# Mutating a minibinder against a mosquito galectin

The target is a galectin, or possibly one domain of it, from mosquitoes (Culicidae). Galectins are a family of sugar-binding proteins.

Target sequence: MSKRPFTAQLPRTPEYGDEILIRGKLKSDARNFSVNFCLPRPAQVPDGQSPPHIAYHFRTIFHDDGSSAVIHNWKNSVWQAETVEENYWMVDRNEKFTLIFRFHEEVFKVFAEDTQHTPDYEFGHQLPVEAITLIELWDDIEYVEEIAFKYRNADR

Starting minibinder, 91 residues: MIQEVKEVVKEVAEEKGLKMYVLSEDDDSISLKVVDEDDIDDDDKAYFFYINKSDEGAILEGETRRSGLVVPASPNLSLEEIKSAVRRFIQ

A model of the two together, with the target as the first chain:
Amino acid sequence: MSKRPFTAQLPRTPEYGDEILIRGKLKSDARNFSVNFCLPRPAQVPDGQSPPHIAYHFRTIFHDDGSSAVIHNWKNSVWQAETVEENYWMVDRNEKFTLIFRFHEEVFKVFAEDTQHTPDYEFGHQLPVEAITLIELWDDIEYVEEIAFKYRNADR
Amino acid sequence: MIQEVKEVVKEVAEEKGLKMYVLSEDDDSISLKVVDEDDIDDDDKAYFFYINKSDEGAILEGETRRSGLVVPASPNLSLEEIKSAVRRFIQ
């Protein structure tokens, strides 16, 4: 029995200034939660395999001892060198969450709850932002309430 | 479930003083346009919604010039939560 992510196709390719907002709830006993910003799957790669090109992998992990962490990575055929930071954003798995990703010129900016503060995390662009076509949400999610896309430039 | 989601969109449109128009509808999918009656020909002022059956219920998508929405309507998500997402989307 294989796990399957929740997937959402982007209505249009991202530009700098665009934002993606995710509302949902993790399972109260969640161990893992990941967001992937994916490039198109090559035709020869079966649907059941991991995407070969991930522009940004944002992962949150929770340990039995009560500690937690955020892991940043990207994939270019293989996973690259990960960066580990403290988990500042998911304080209570019993609560609904809001997580916002902004495509800034040099980095992804990640905000918990709203954008009225400095980013909780940043991650440098490794693959072309305009090539991102799909978002995946993985692991211990109870439900996804909405994924909202806010475009900076309506004239596109 | 697609009919229940359609009704949610209609209710929110009415709350906002807008009219809902059914662009297409069959057993598995519904396309909707929500706009002020006075602006019916102005797509820049319209909200478009697409409701499609899925394995777990339905998927509601929303679209404007400036924004997009995806609501995976499943048994774990109440109609009131779907309604709240639609309310946030229709400004």

The site centers on the target's strand from E142 to K150, with F6 and R23 nearby. The binder lays its fifth strand alongside, pairing backbones through its G68 and V70, while the flanking loops and its second helix add side-chain contacts.

All structures and outcomes here are computed; none is measured in an experiment. Each variant is built on, and compared with, the incumbent, the best design so far.

## 1. S67F

S67F makes the modelled interaction much weaker. The binder's S67, on the pairing strand, only grazes the target's F149 and Y151. With phenylalanine there is no reliable pose to inspect, though the ring may be too bulky for this spot.

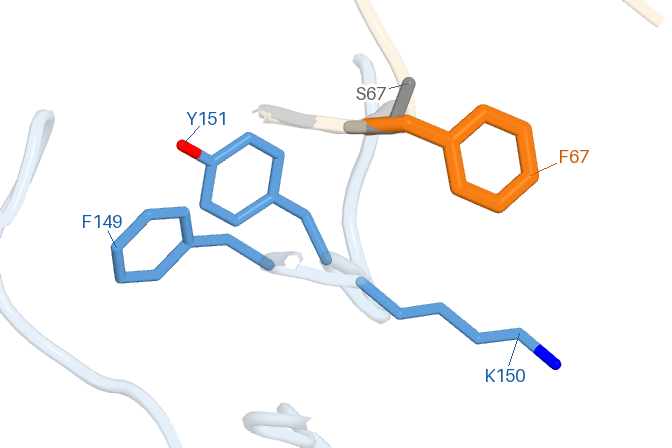
S67F near the target's F149, K150 and Y151, with the old side chain gray, the new one orange and target residues blue. In every panel, a dashed line is a polar contact in that particular model; the discussion ignores those that don't recur across predictions.

## 2. R88W

The calculation strongly disfavors R88W. From the binder's second helix, R88 forms salt bridges with the target's E145 and E146 and rests against its R23 despite their like charges. Tryptophan cannot supply those bridges, which may be why no dependable pose emerges.

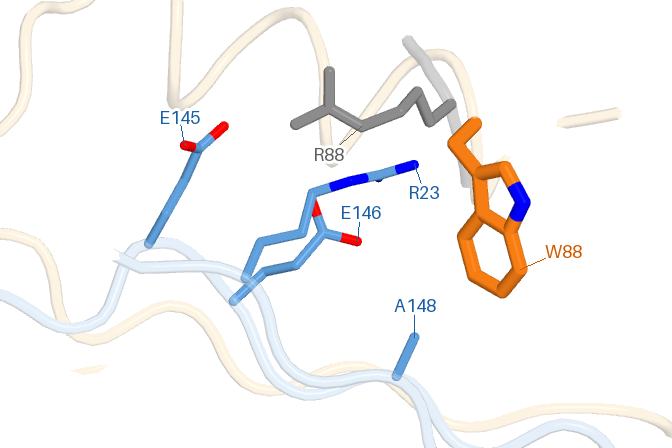
R88W with the target's R23, E145, E146 and A148.

## 3. R65Y and P72L

Together, R65Y and P72L bring a large predicted loss. Both lie in binder loops, where R65 pairs with the target's acidic D155 and P72 sits against its F6 and V144. The variant's placement is uncertain, and neither mutation can be blamed alone.

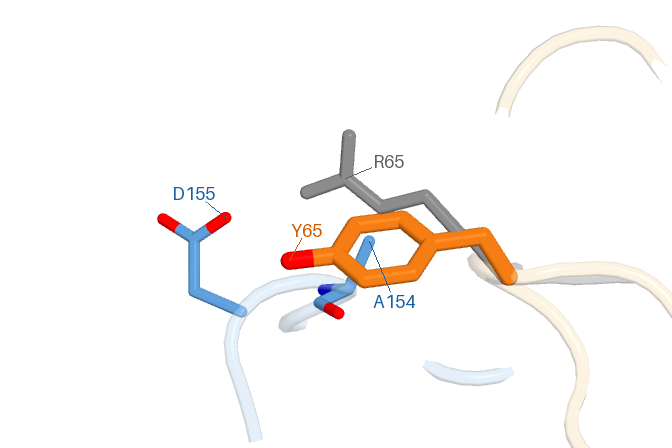
R65Y near the target's A154 and D155, with the variant laid onto the earlier design's pose.

## 4. R88K

With R88K, the modelled interaction weakens sharply. Lysine keeps the positive charge, yet the binder finds no trustworthy pose. Charge alone seems insufficient: arginine's flat, branched tip may be needed to span the target's E145 and E146 while lying against R23.

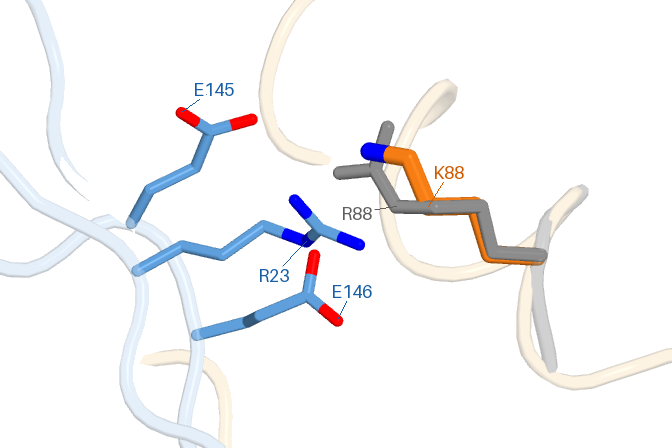
R88K with the target's R23, E145 and E146.

## 5. R66Q

R66Q leaves the predicted interaction about the same. The binder's loop residue R66 makes a backbone hydrogen bond with the target's Y151 and touches A154. In a shifted pose, glutamine instead hydrogen-bonds with the target's N36, H57 and D139 and packs against W138 and D139, while binder N76 loses its packing on target Y143. The rearrangement offers no clear advantage, so R66 stays.

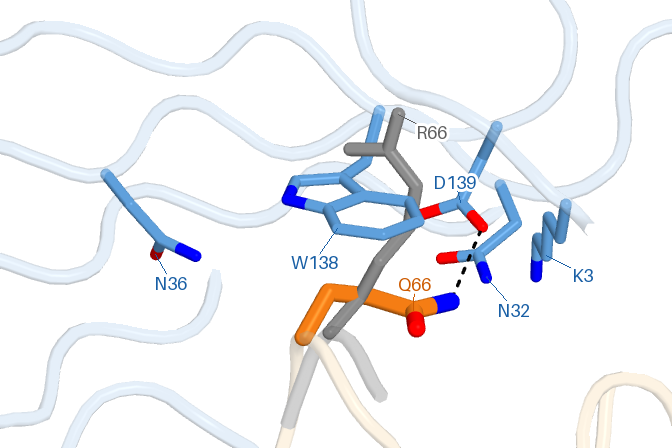
R66Q with the target's K3, N32, N36, W138 and D139, the old binder laid onto the new pose.

## 6. E81N

E81N produces a large predicted gain. On the binder's second helix, E81 forms a salt bridge with the target's K96 but also sits near the negative E145. Neutral asparagine gives up the bridge and packs against E145, while binder N76 loses its packing on target Y143. Relief of charge repulsion probably outweighs these losses. This variant becomes the incumbent.

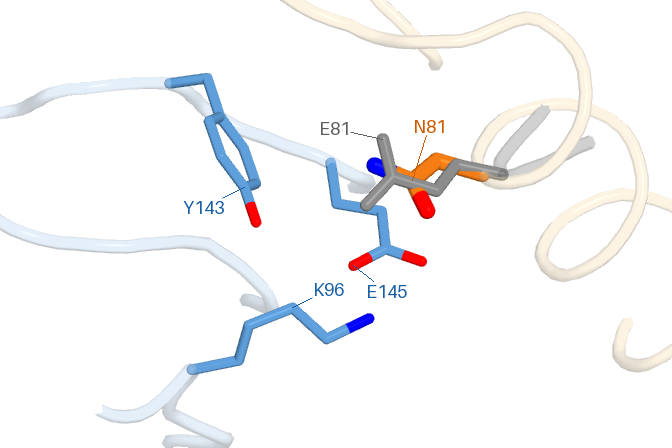
E81N with the target's K96, Y143 and E145.

## 7. V70R

V70R is heavily disfavored by the calculation. The binder's V70 pairs its backbone with the target's I147 and packs against F149. Arginine keeps the backbone bond, but the pose shifts and its side chain meets the target's A8 instead of F149. A long, charged residue seems ill-suited to this nonpolar patch.

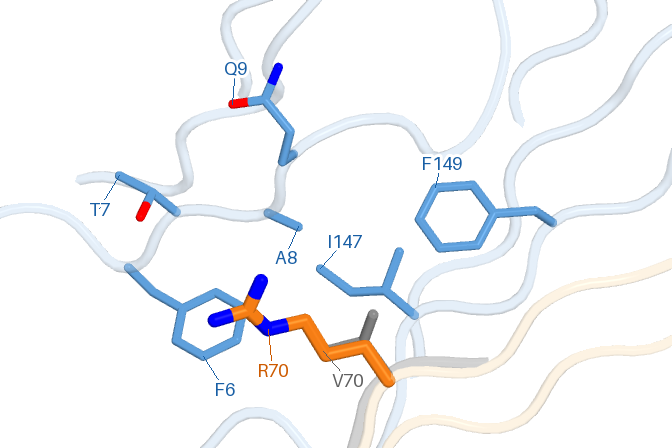
V70R with the target's F6, T7, A8, Q9, I147 and F149.

## 8. S67I

A large predicted loss follows S67I. Like serine, isoleucine makes only glancing contact with the target's F149 and Y151, so the contacts do not explain the result. As with phenylalanine, a larger nonpolar side chain fares poorly here.

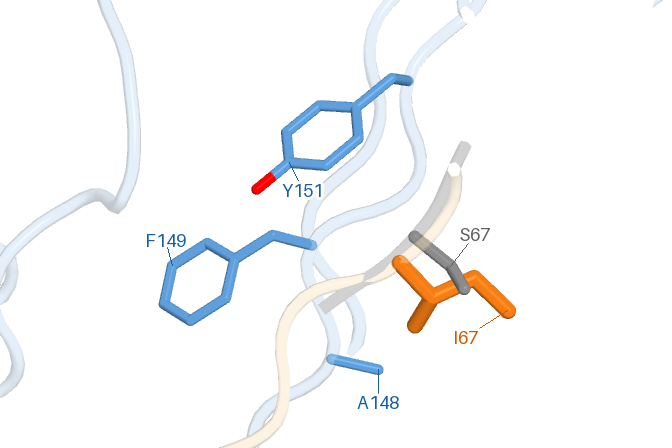
S67I with the target's A148, F149 and Y151.

## 9. N76V

The modelled interaction gets much weaker with N76V. In the incumbent, this binder loop residue only brushes the target's E142 and Y143, although in the starting design it hydrogen-bonds to the E142 backbone. Valine yields no reliable pose; the loop may need asparagine's polar group or its backbone flexibility.

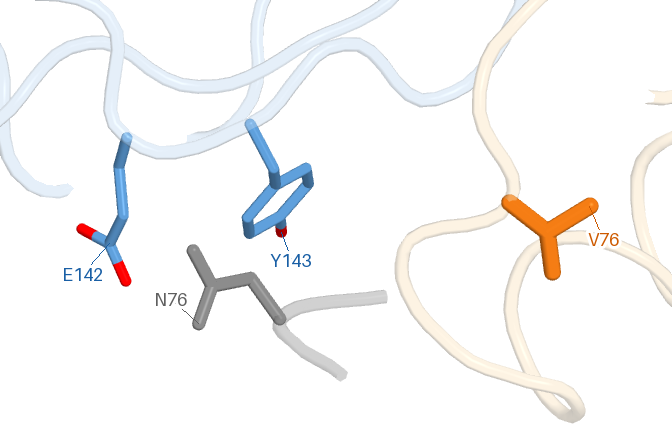
N76V near the target's E142 and Y143, with the variant laid onto the earlier design's pose.

## 10. P72V

P72V is disfavored by the calculation. The binder's proline touches the target's F6 and V144, whereas valine retains only F6. Binder V70 gains contact with target A8, evidently without compensating. Proline's ring probably both fills this spot and holds the loop in shape.

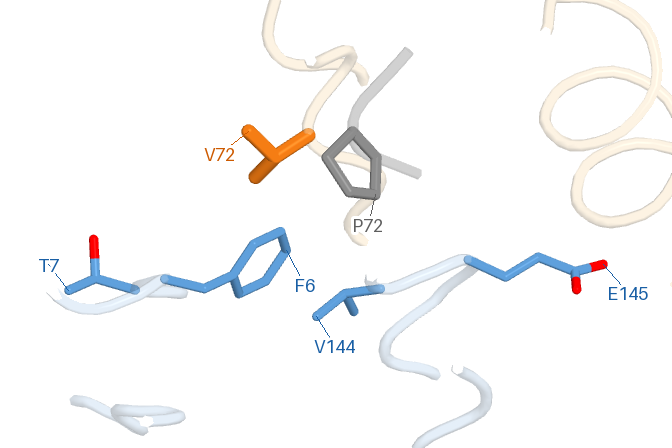
P72V with the target's F6, T7, V144 and E145.

## 11. V70S

V70S weakens the modelled interaction. The binder adopts a different pose, losing this position's bond to target I147 and its packing on F149, and serine merely skims the target's W79, Q80 and A81. Together with V70R, this suggests that valine's compact nonpolar side chain anchors the strand.

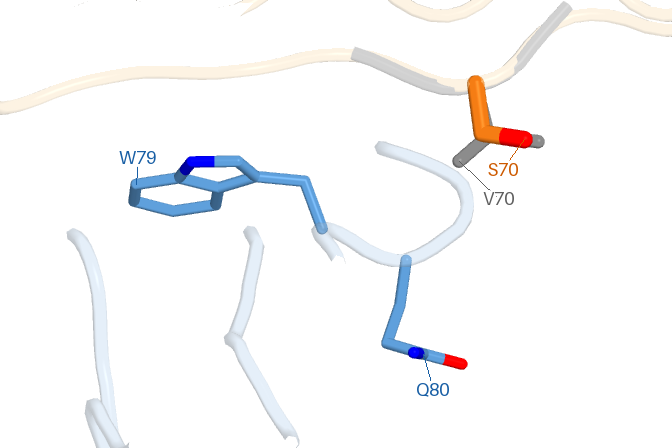
V70S near the target's W79 and Q80, with the old binder laid onto the new pose.

## 12. G68W and P72N

The pair G68W and P72N gives a predicted loss. Tryptophan preserves the binder strand's backbone bond to target F149 and adds packing on A8, Q9, P11 and F149, but binder V70 loses its hold on F149. Asparagine at 72 keeps target F6 and lets go of V144. Either mutation could be responsible.

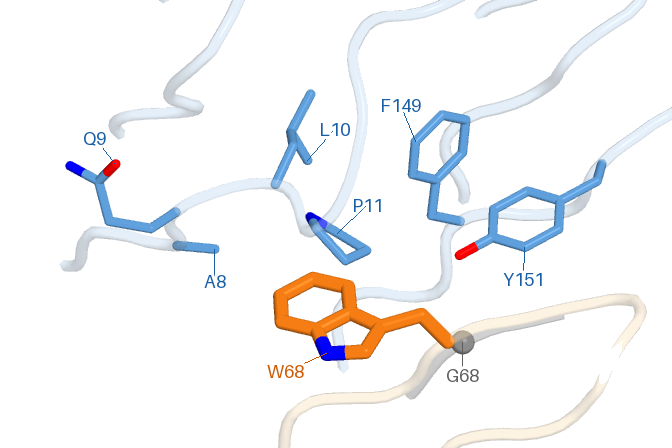
G68W with the target's A8, Q9, L10, P11, F149 and Y151.

## 13. R88E

R88E leaves the modelled interaction far weaker. Reversing the charge removes the salt bridges and places a carboxylate near the target's E146, where it probably repels. Binder L77 also loses contact with target E145. The result echoes E81N: this acidic patch appears to resist negative neighbors.

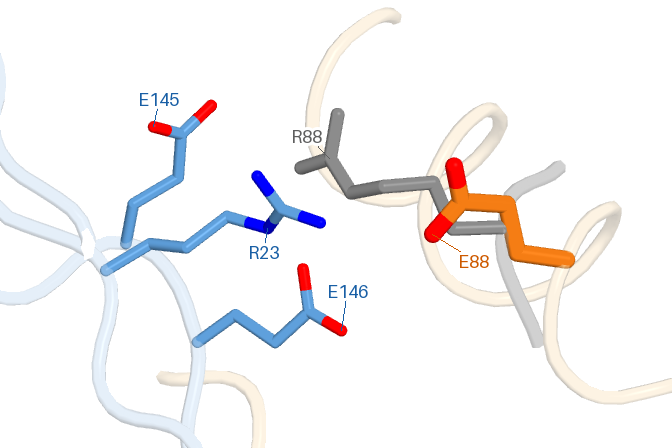
R88E with the target's R23, E145 and E146.

## 14. G68E

The calculation disfavors G68E. Glutamate keeps glycine's backbone bond to the target's F149 and adds packing against P11, F149 and Y151. As in the tryptophan variant, however, binder V70 loses contact with F149. The long side chain may crowd its neighbor, and it brings a charge to a largely nonpolar surface.

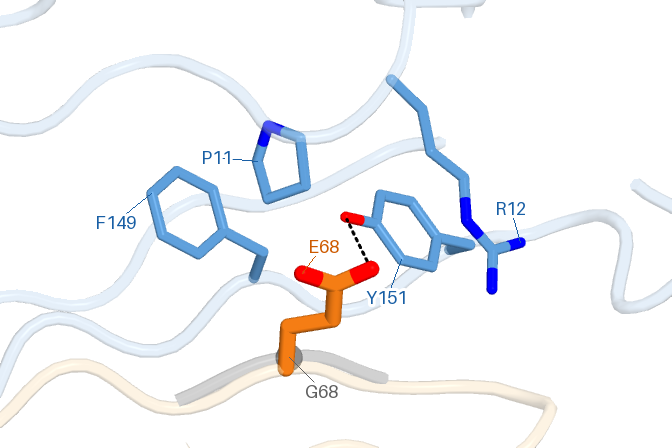
G68E with the target's P11, R12, F149 and Y151.

## 15. G68A

With G68A, the modelled interaction gets stronger. Alanine keeps the backbone bond and, like glutamate, reaches the target's P11, F149 and Y151, but binder V70 now stays on F149 and also gains A8. Binder D55 forms a new salt bridge with target R4. A methyl group seems enough to fill the space without crowding. G68A joins E81N in the incumbent.

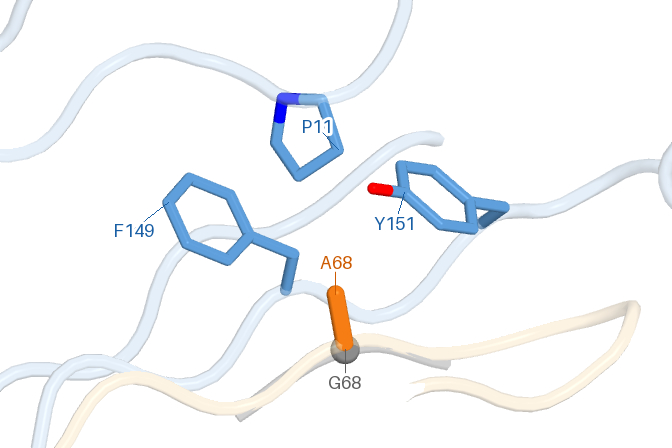
G68A with the target's P11, F149 and Y151.

## 16. R66W and V71I

Combining R66W and V71I yields a predicted gain. Tryptophan retains the backbone bond to the target's Y151 and trades packing on A154 for R156, an arginine that could suit an aromatic ring. On the binder's strand, isoleucine at 71 contacts target E145 where valine contacts E146. Binder D55 loses its bridge to target R4, and binder R65 loses backbone hydrogen bonds with target R12 and D155. Both mutations are carried forward, though their contributions cannot be separated.

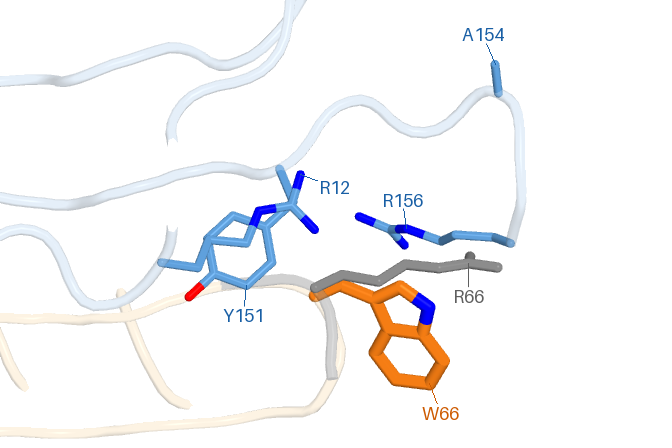
R66W with the target's R12, Y151, A154 and R156.

## 17. S67F

On the updated incumbent, S67F causes a large predicted loss. Phenylalanine now packs against the target's K150 and A154, which serine does not. Binder D55 regains target R4 and binder I71 touches target E146, but binder N81 loses a hydrogen bond to target E145. The added bulk may disturb the fit farther along the interface.

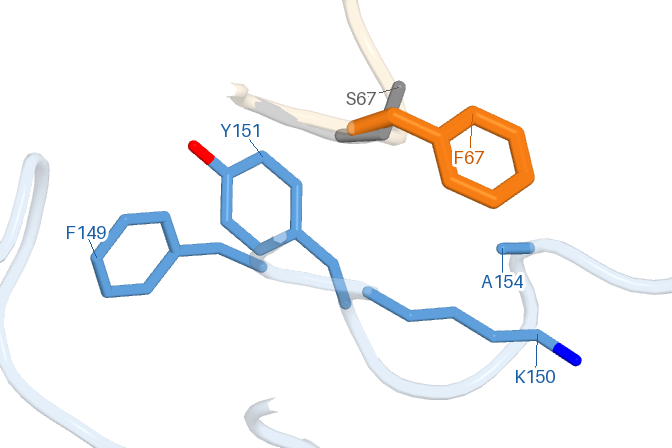
S67F with the target's F149, K150, Y151 and A154.

## 18. N76D and R88L

N76D with R88L is strongly disfavored by the calculation, and no dependable pose results. In the incumbent, N76 lies against the target's E142 and hydrogen-bonds to its backbone; aspartate would put a like charge there. Leucine cannot reproduce R88's salt bridges to target E145 and E146. Either change could account for the loss.

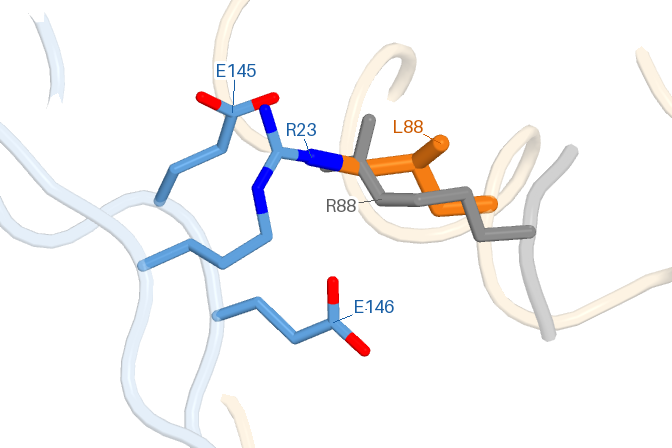
R88L with the target's R23, E145 and E146.

## The resulting design

The best design overall is variant 16, carrying R66W, G68A, V71I and E81N. Its modelled interaction is much stronger than the starting design's, and its interface is predicted with confidence.

Final sequence: MIQEVKEVVKEVAEEKGLKMYVLSEDDDSISLKVVDEDDIDDDDKAYFFYINKSDEGAILEGETRWSALVIPASPNLSLENIKSAVRRFIQ

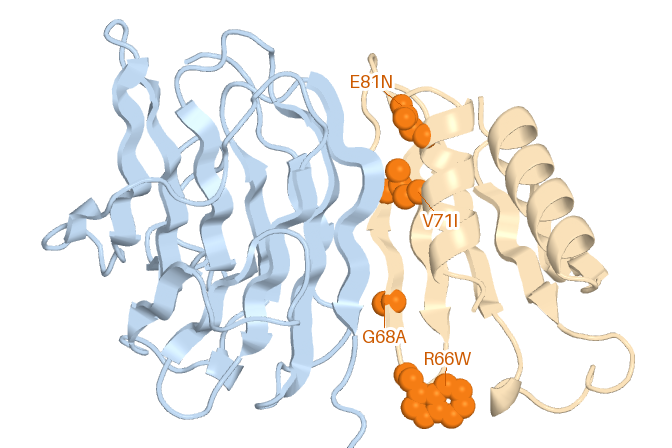
The final complex, with the target pale blue, the binder pale orange and the side chains that differ from the start as orange spheres.

## What this target wants

The predictions favor a binder that pairs its backbone with the target's I147, F149 and Y151 and presents compact nonpolar side chains beside them. That means alanine at binder position 68 against target P11 and F149, valine at 70 against A8 and F149, and proline at 72 against F6, V144 and I147. Tryptophan at 66 and isoleucine at 71 are supported only as a pair.

Facing the target's acidic E145 and E146, the calculation favors arginine at binder position 88, where even lysine is no substitute, and neutral asparagine at 81. Binder L69, L77 and A85 pack along the same stretch but are untested. Asparagine is preferred at 76, by the target's E142, and serine at 67.

The predictions argue against negative charge near the acidic patch, bulky nonpolar residues at 67, long side chains at 68, and charged or polar replacements at 70. Added contacts seem to help little when they displace existing ones.